The surface that the binder covers on this DUF1311 domain-containing protein from Marimonas is mostly helical, with nonpolar leucine, methionine and alanine side chains set among glutamines, serines and arginines. A 64-residue minibinder meets it with its first two helices and the loop between them. All structures and binding effects described here are computed rather than measured, and may be mistaken.

Target sequence: MTVKRVLTATVFCLGQATVPVLAGVDLTAAETCMAQQIASGQNPALCLDTAHADCLLSPADAPAVATLCFTEARKAWDAGIAAEMARIRDNAPEKIAAIAAIEVKYDLLTGLTQCDRMEELAKVASEEPADSIQRQKARCTASSAGLAYLRLRYRGSDIE

Starting binder: SKYLEIILKYIKIYQDDLKELMKSGIYSKMDVQMQAQQFLSNFGGDDPEIQKAWQEFMDEIKKA

The binder's first helix lays Tyr3, Ile6, Ile7 and Tyr10 across a patch around target Met118 and Leu121. Along its second helix, Asp31 pairs with target Arg151, Met34 reaches target Pro44 and Leu147, and Phe39 and Phe43 return to target Met118. Each mutant is made from the parent sequence, meaning the best design so far, and compared with it.

## Mutant 1: positions 31 and 42

D31S with N42P ranks far lower, and the binder can no longer be placed reliably. In the parent, Asp31 forms a salt bridge with target Arg151, while Asn42 hydrogen-bonds to target Gln136, Arg139 and Ser143. Serine removes the charge, and proline removes the side-chain amide and may distort the helix. Either could be responsible.

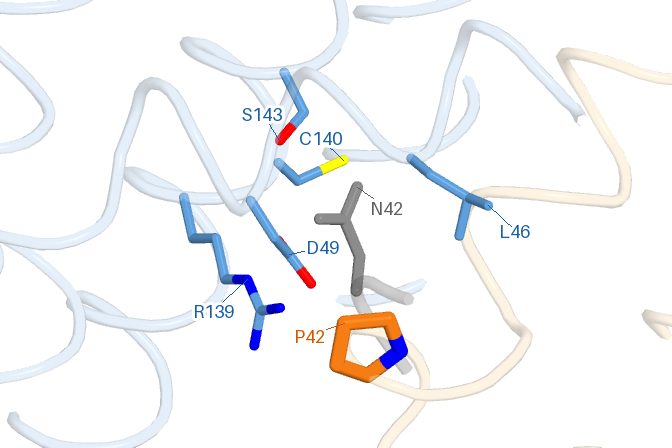
N42P laid onto the parent's pose, with the old side chain in gray, the new in orange, and target residues including Arg139 and Ser143 in blue. Throughout, dashed lines are the polar contacts of just the one model drawn; a bond that most other predictions lack is treated as absent in the text.

## Mutant 2: positions 30 and 31

Predicted binding is essentially unchanged by M30K and D31Q. Binder Lys30 stays against target Tyr154, exchanging target Ile38 for Ile159. Gln31 still touches target Arg151 without the salt bridge, and a new hydrogen bond from the backbone of binder Ile26 to that arginine may compensate.

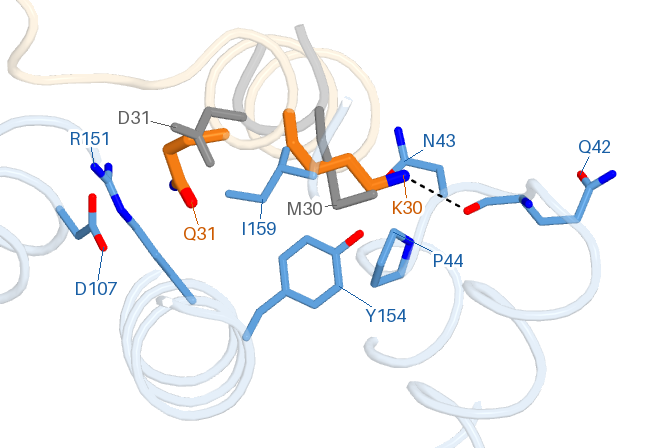
M30K and D31Q beside target Arg151, Tyr154 and Ile159.

## Mutant 3: positions 6 and 33

I6L and Q33L together are predicted to improve binding, and both are carried forward. Binder Leu6 still meets target Leu121, and Leu33 keeps the backbone hydrogen bond to target Asn43. Elsewhere, binder Phe39 gains contact with target Gln114, while binder Tyr10 and Gln38 lose hydrogen bonds. The contacts offer no clear explanation, though leucine's preference for helices may contribute.

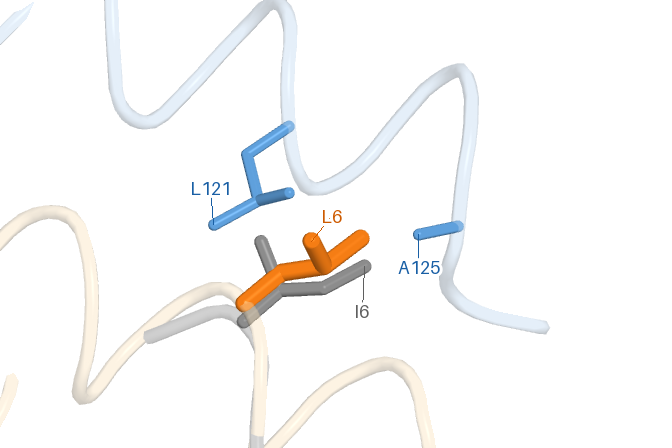
I6L next to target Leu121 and Ala125.

## Mutant 4: positions 7 and 43

The mutant carrying I7L and F43Y ranks about level with the new parent sequence. Binder Leu7 reaches target Leu121 as well as Met118, while binder Tyr3 loses target Ala122. Tyr43 rests against target Met118 and Cys140 as phenylalanine does, so the nonpolar covering is largely preserved.

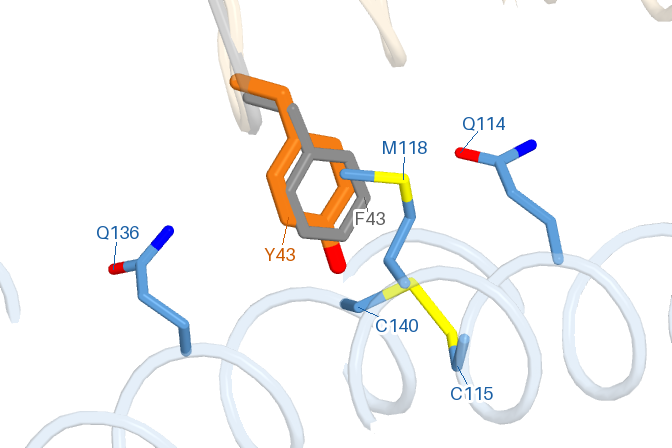
F43Y among target Met118, Gln136 and Cys140.

## Mutant 5: positions 34 and 43

M34W with F43V is computed to be strongly unfavorable. The tryptophan, midway along the second helix, gives up target Ala45 and reaches the target's Met34, Arg151 and Tyr154. Val43 keeps target Met118 but loses Cys140. The rigid indole may fit poorly despite its wider reach, or the branched valine may unsettle the helix.

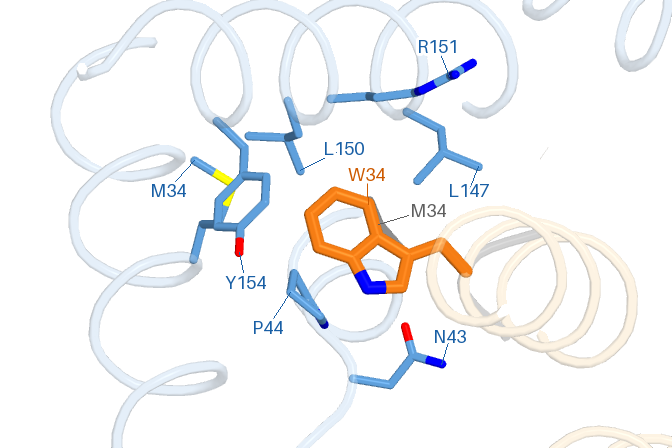
M34W surrounded by target Pro44, Leu147, Arg151 and Tyr154.

## Mutant 6: positions 9 and 38

K9E and Q38N leave predicted binding much the same. Binder position 9, on the first helix, has no lasting target contact with either charge. Asn38, a methylene shorter than glutamine, retains target Leu147 but lets go of Leu48 and Ser143, which suggests that those contacts are dispensable.

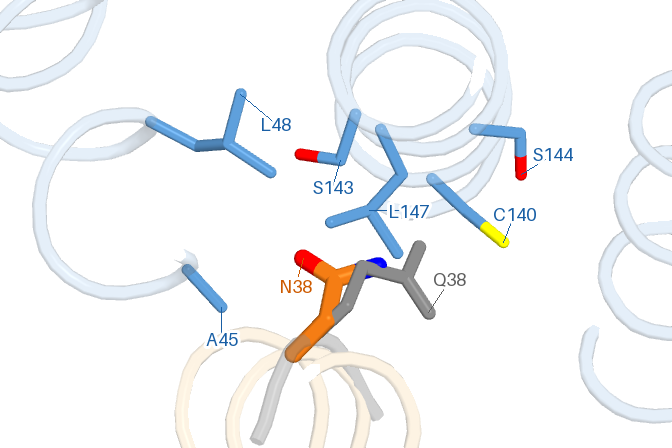
Q38N near target Leu48, Ser143 and Leu147.

## Mutant 7: positions 26 and 39

With I26Y and F39L, predicted binding is reduced. In the binder's loop, Tyr26 keeps target Tyr106 and adds contact with Glu103 and a backbone hydrogen bond to Arg151. Leu39, however, loses the phenylalanine's hold on target Gln114 and Met118, a loss that plausibly outweighs the gains.

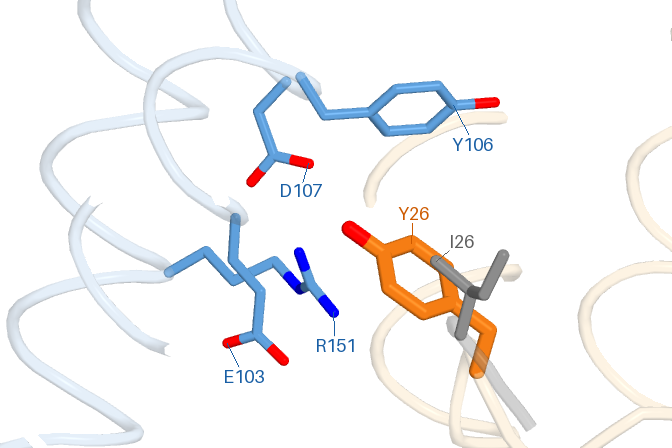
I26Y alongside target Glu103, Tyr106 and Arg151.

## Mutant 8: positions 33 and 43

L33E combined with F43A ranks lower. Binder Glu33 preserves the backbone bond to target Asn43, whereas Ala43 only grazes target Met118 and leaves Cys140. Reduced nonpolar burial is one possible cause; the replacement of Leu33 by a charged residue is another.

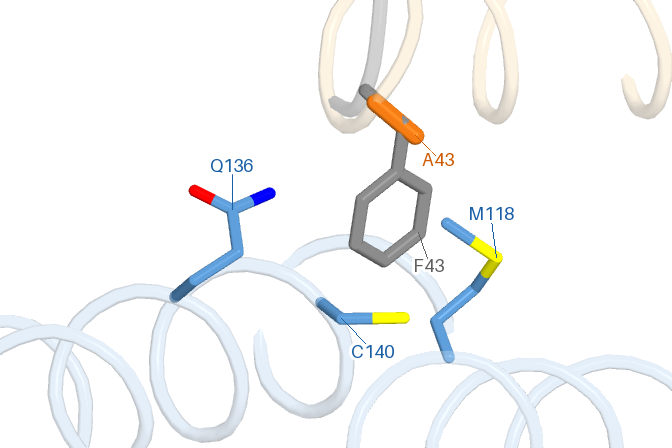
F43A facing target Met118, Gln136 and Cys140.

## Mutant 9: positions 27 and 31

Y27L and D31E are predicted to impair binding. The longer Glu31 forms salt bridges with target Arg155 as well as Arg151. In the loop, though, Leu27 cannot make the tyrosine's hydrogen bond to target Asp107 and scarcely reaches Arg151. The added ion pair apparently does not make up for the tyrosine.

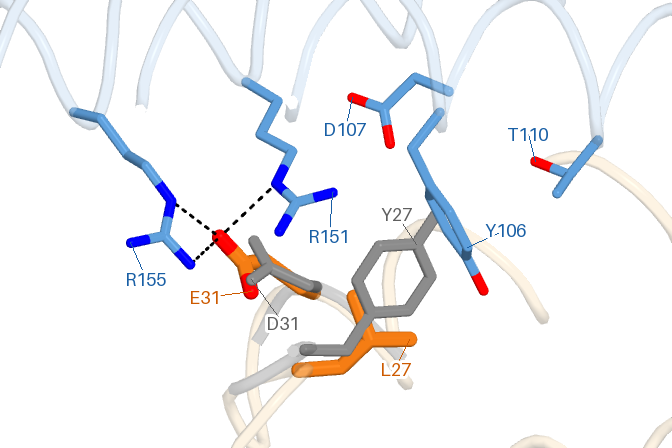
D31E and Y27L with target Asp107, Arg151 and Arg155.

## Mutant 10: positions 6 and 39

Predicted binding is greatly reduced by L6F with F39P. Binder Phe6 extends from target Leu121 to Ala125, but Pro39 makes no sustained contact where phenylalanine meets target Gln114 and Met118. Proline also lacks the backbone hydrogen-bond donor that a helix uses, making it the likelier cause.

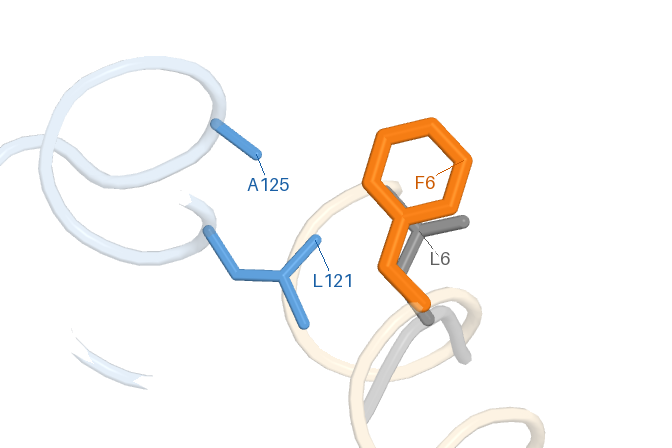
L6F beside target Leu121 and Ala125.

## Mutant 11: positions 3 and 34

The pairing of Y3R and M34Q is computed to be unfavorable. Binder Arg3 gains a salt bridge to target Glu128 but abandons target Leu121 and Ala122. Gln34 hydrogen-bonds to target Arg151 and loses Ala45. Both changes trade nonpolar contact for polar interactions, which may not repay the cost of shedding water.

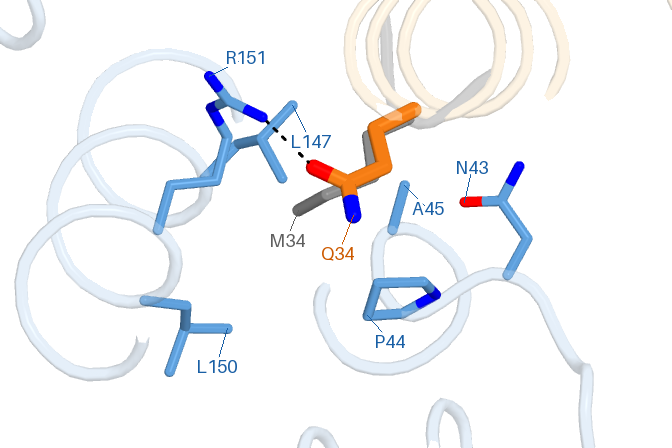
M34Q amid target Pro44, Ala45, Leu147 and Arg151.

## Mutant 12: positions 3 and 33

Y3R with L33I ranks below the parent sequence. Arg3 again exchanges target Leu121 and Ala122 for Glu128, while Ile33 maintains the backbone bond to target Asn43. The recurrence points to the value of the tyrosine ring, although isoleucine's weaker helix preference could also count.

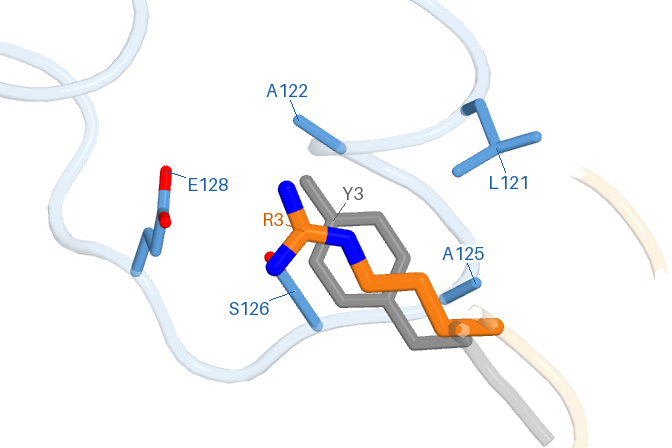
Y3R near target Leu121, Ala122 and Glu128.

## Mutant 13: positions 43 and 58

F43N and M58T make little difference to predicted binding. Binder Asn43 still touches target Met118, though no longer Cys140. On the third helix, Thr58 loses only a glancing contact with target Asn43. An aromatic ring at binder position 43 therefore seems optional, at least in this combination.

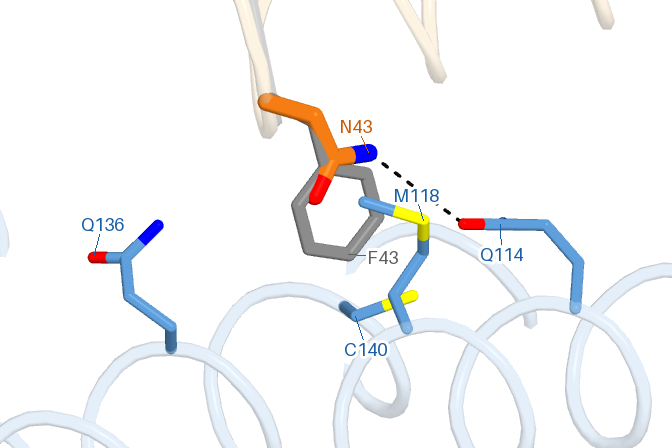
F43N with target Gln114, Met118 and Cys140.

## Mutant 14: positions 28 and 31

S28A and D31N are predicted to impair binding severely, leaving the binder's position uncertain. Ser28 has no persistent target contact in the parent but may shape the loop. Asn31 lacks the charge that pairs with target Arg151. Because neutral glutamine is tolerated there in mutant 2, charge loss alone is an incomplete explanation.

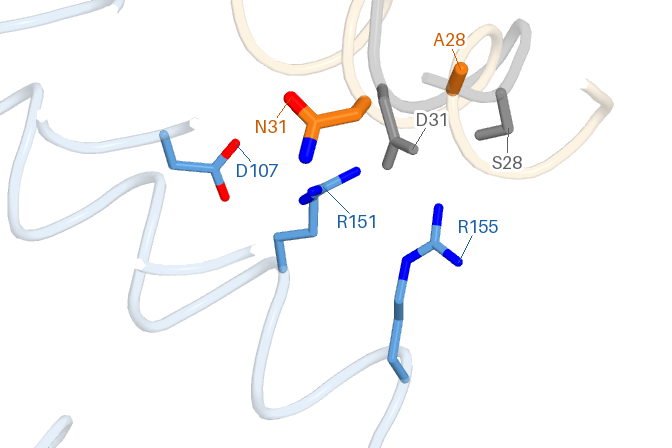
D31N and S28A laid onto the parent's pose, with target Asp107, Arg151 and Arg155.

## Mutant 15: positions 6 and 34

L6A plus M34F ranks much lower. The small Ala6 still touches target Leu121, and Phe34 exchanges target Ala45 for Arg151. Binder Tyr27 and Asp31 lose their packing against that arginine, and Tyr27 loses its bond to target Asp107. The new ring may disturb this cluster, although alanine's smaller surface could contribute.

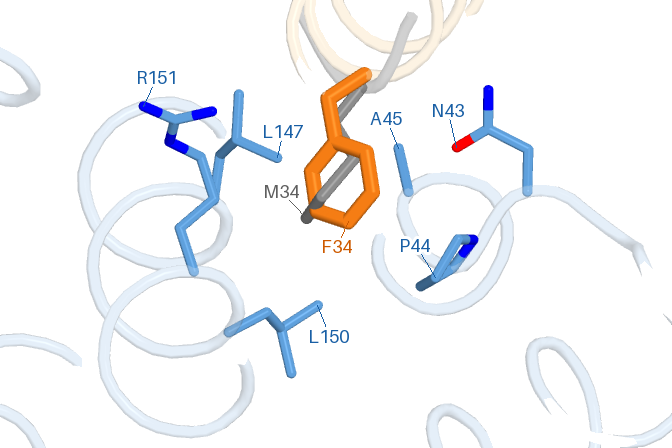
M34F among target Pro44, Leu147 and Arg151.

## Mutant 16: positions 3 and 39

When Y3D accompanies F39R, predicted binding is reduced. Of the tyrosine's target partners, Asp3 keeps only Ala125. Arg39 hydrogen-bonds to target Gln114 and the Gly111 backbone, but both it and binder Ile7 lose target Met118. Charged groups appear to be poor substitutes for rings over this largely nonpolar patch.

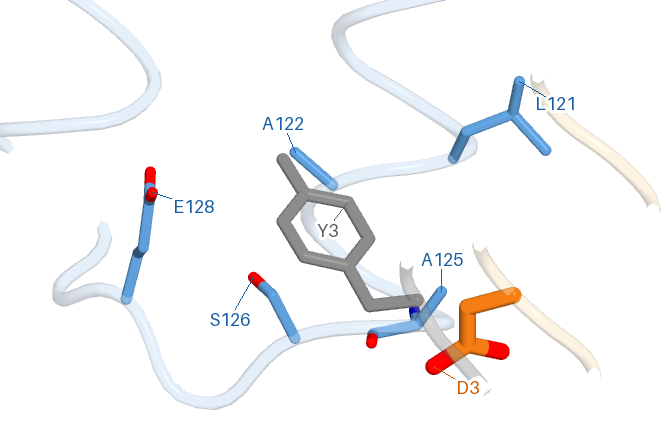
Y3D opposite target Leu121, Ala122, Ala125 and Ser126.

## Mutant 17: positions 35 and 43

Q35W and F43M are computed to be unfavorable together. Binder Trp35 keeps target Leu147, spreads over Thr110, Gly111 and Ser144, and hydrogen-bonds to Asp107. Met43 swaps target Cys140 for Gln114. Meanwhile binder Tyr27, Met34 and Gln38 each lose existing contacts, so accommodating the indole may come at its neighbors' expense.

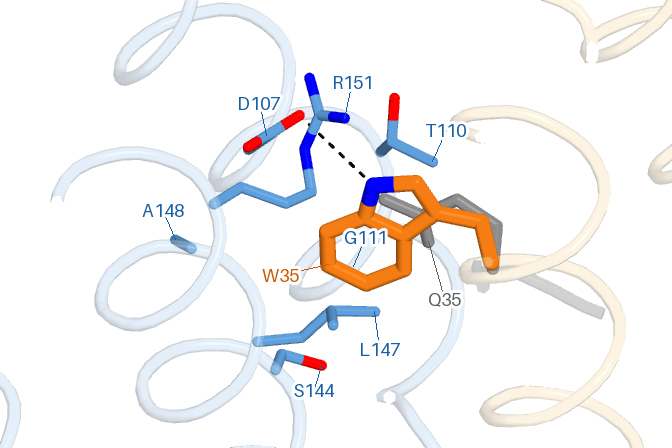
Q35W against target Asp107, Thr110, Ser144 and Leu147.

## Mutant 18: positions 38 and 47

Q38N with D47N ranks higher and becomes the parent sequence. Binder Asn38 again keeps only target Leu147, loop residue 47 has no lasting target contact before or after, and binder Tyr10 regains its hydrogen bond to target Gln114. That bond also appears in lower-ranking mutants, so contacts do not settle the cause. Since Q38N is neutral alongside K9E, the difference may lie in the binder's charge or loop conformation.

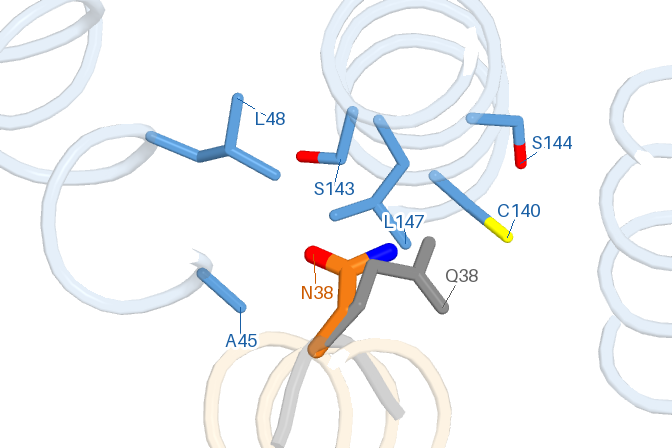
Q38N beside target Leu48, Ser143, Ser144 and Leu147.

## Mutant 19: positions 30 and 43

After M30L and F43Y, predicted binding is about unchanged, and neither is retained. Binder Leu30 keeps target Tyr154 while shifting from Ile38 to Pro44. Tyr43 adds target Gln136 to the phenylalanine's partners, and binder Tyr10 loses its bond to target Gln114. These conservative changes seem to offer an equivalent fit.

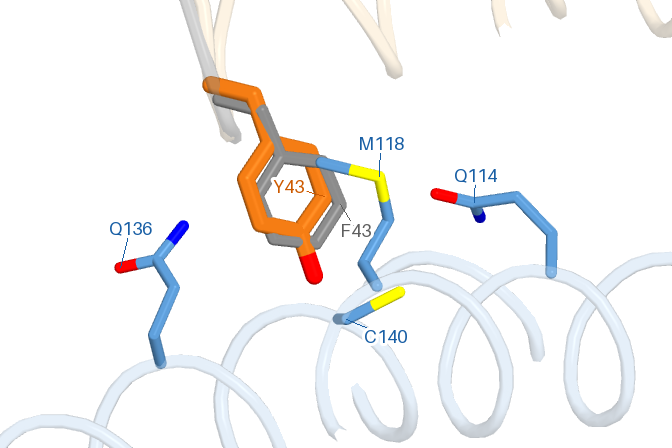
F43Y next to target Met118, Gln136 and Cys140.

## What the surface favors

The best design overall is mutant 18, which carries I6L, Q33L, Q38N and D47N. It ranks far above the starting binder, and its interface is predicted with confidence.

Final binder: SKYLELILKYIKIYQDDLKELMKSGIYSKMDVLMQAQNFLSNFGGDNPEIQKAWQEFMDEIKKA

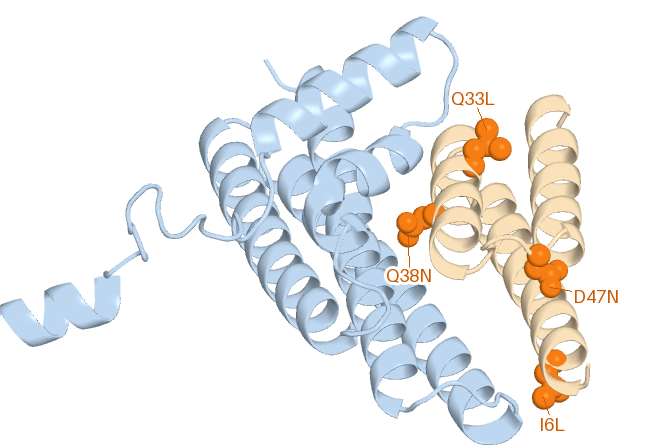
The whole final complex, with the target in pale blue, the binder in pale orange, and side chains that differ from the start as orange spheres.

The predictions favor a nonpolar covering for the target patch from Met118 to Ala125, supplied by aromatic rings at binder positions 3 and 39 and aliphatic side chains at 6 and 7. Binder Tyr10 also lies across this patch, though it is never varied. Near target Pro44 and Leu147, they favor flexible methionine at binder position 34 over a ring or an amide. Around target Asp107 and Arg151, the preferred binder pair is Tyr27 and Asp31, while binder Asn42 provides hydrogen bonds to target Gln136, Arg139 and Ser143.

Leucines at binder positions 6 and 33 are favored as a pair, as are asparagines at 38 and 47. Position 30 can accept lysine or leucine, and position 43 tyrosine or asparagine, although mutants with alanine, valine or methionine at 43 rank lower. Because every mutant combines changes, these individual preferences remain inferences.

The predictions argue against proline in the second helix, bulky rings at binder positions 34 and 35, and giving up an aromatic contact at 3, 27 or 39 in return for an extra salt bridge or hydrogen bond.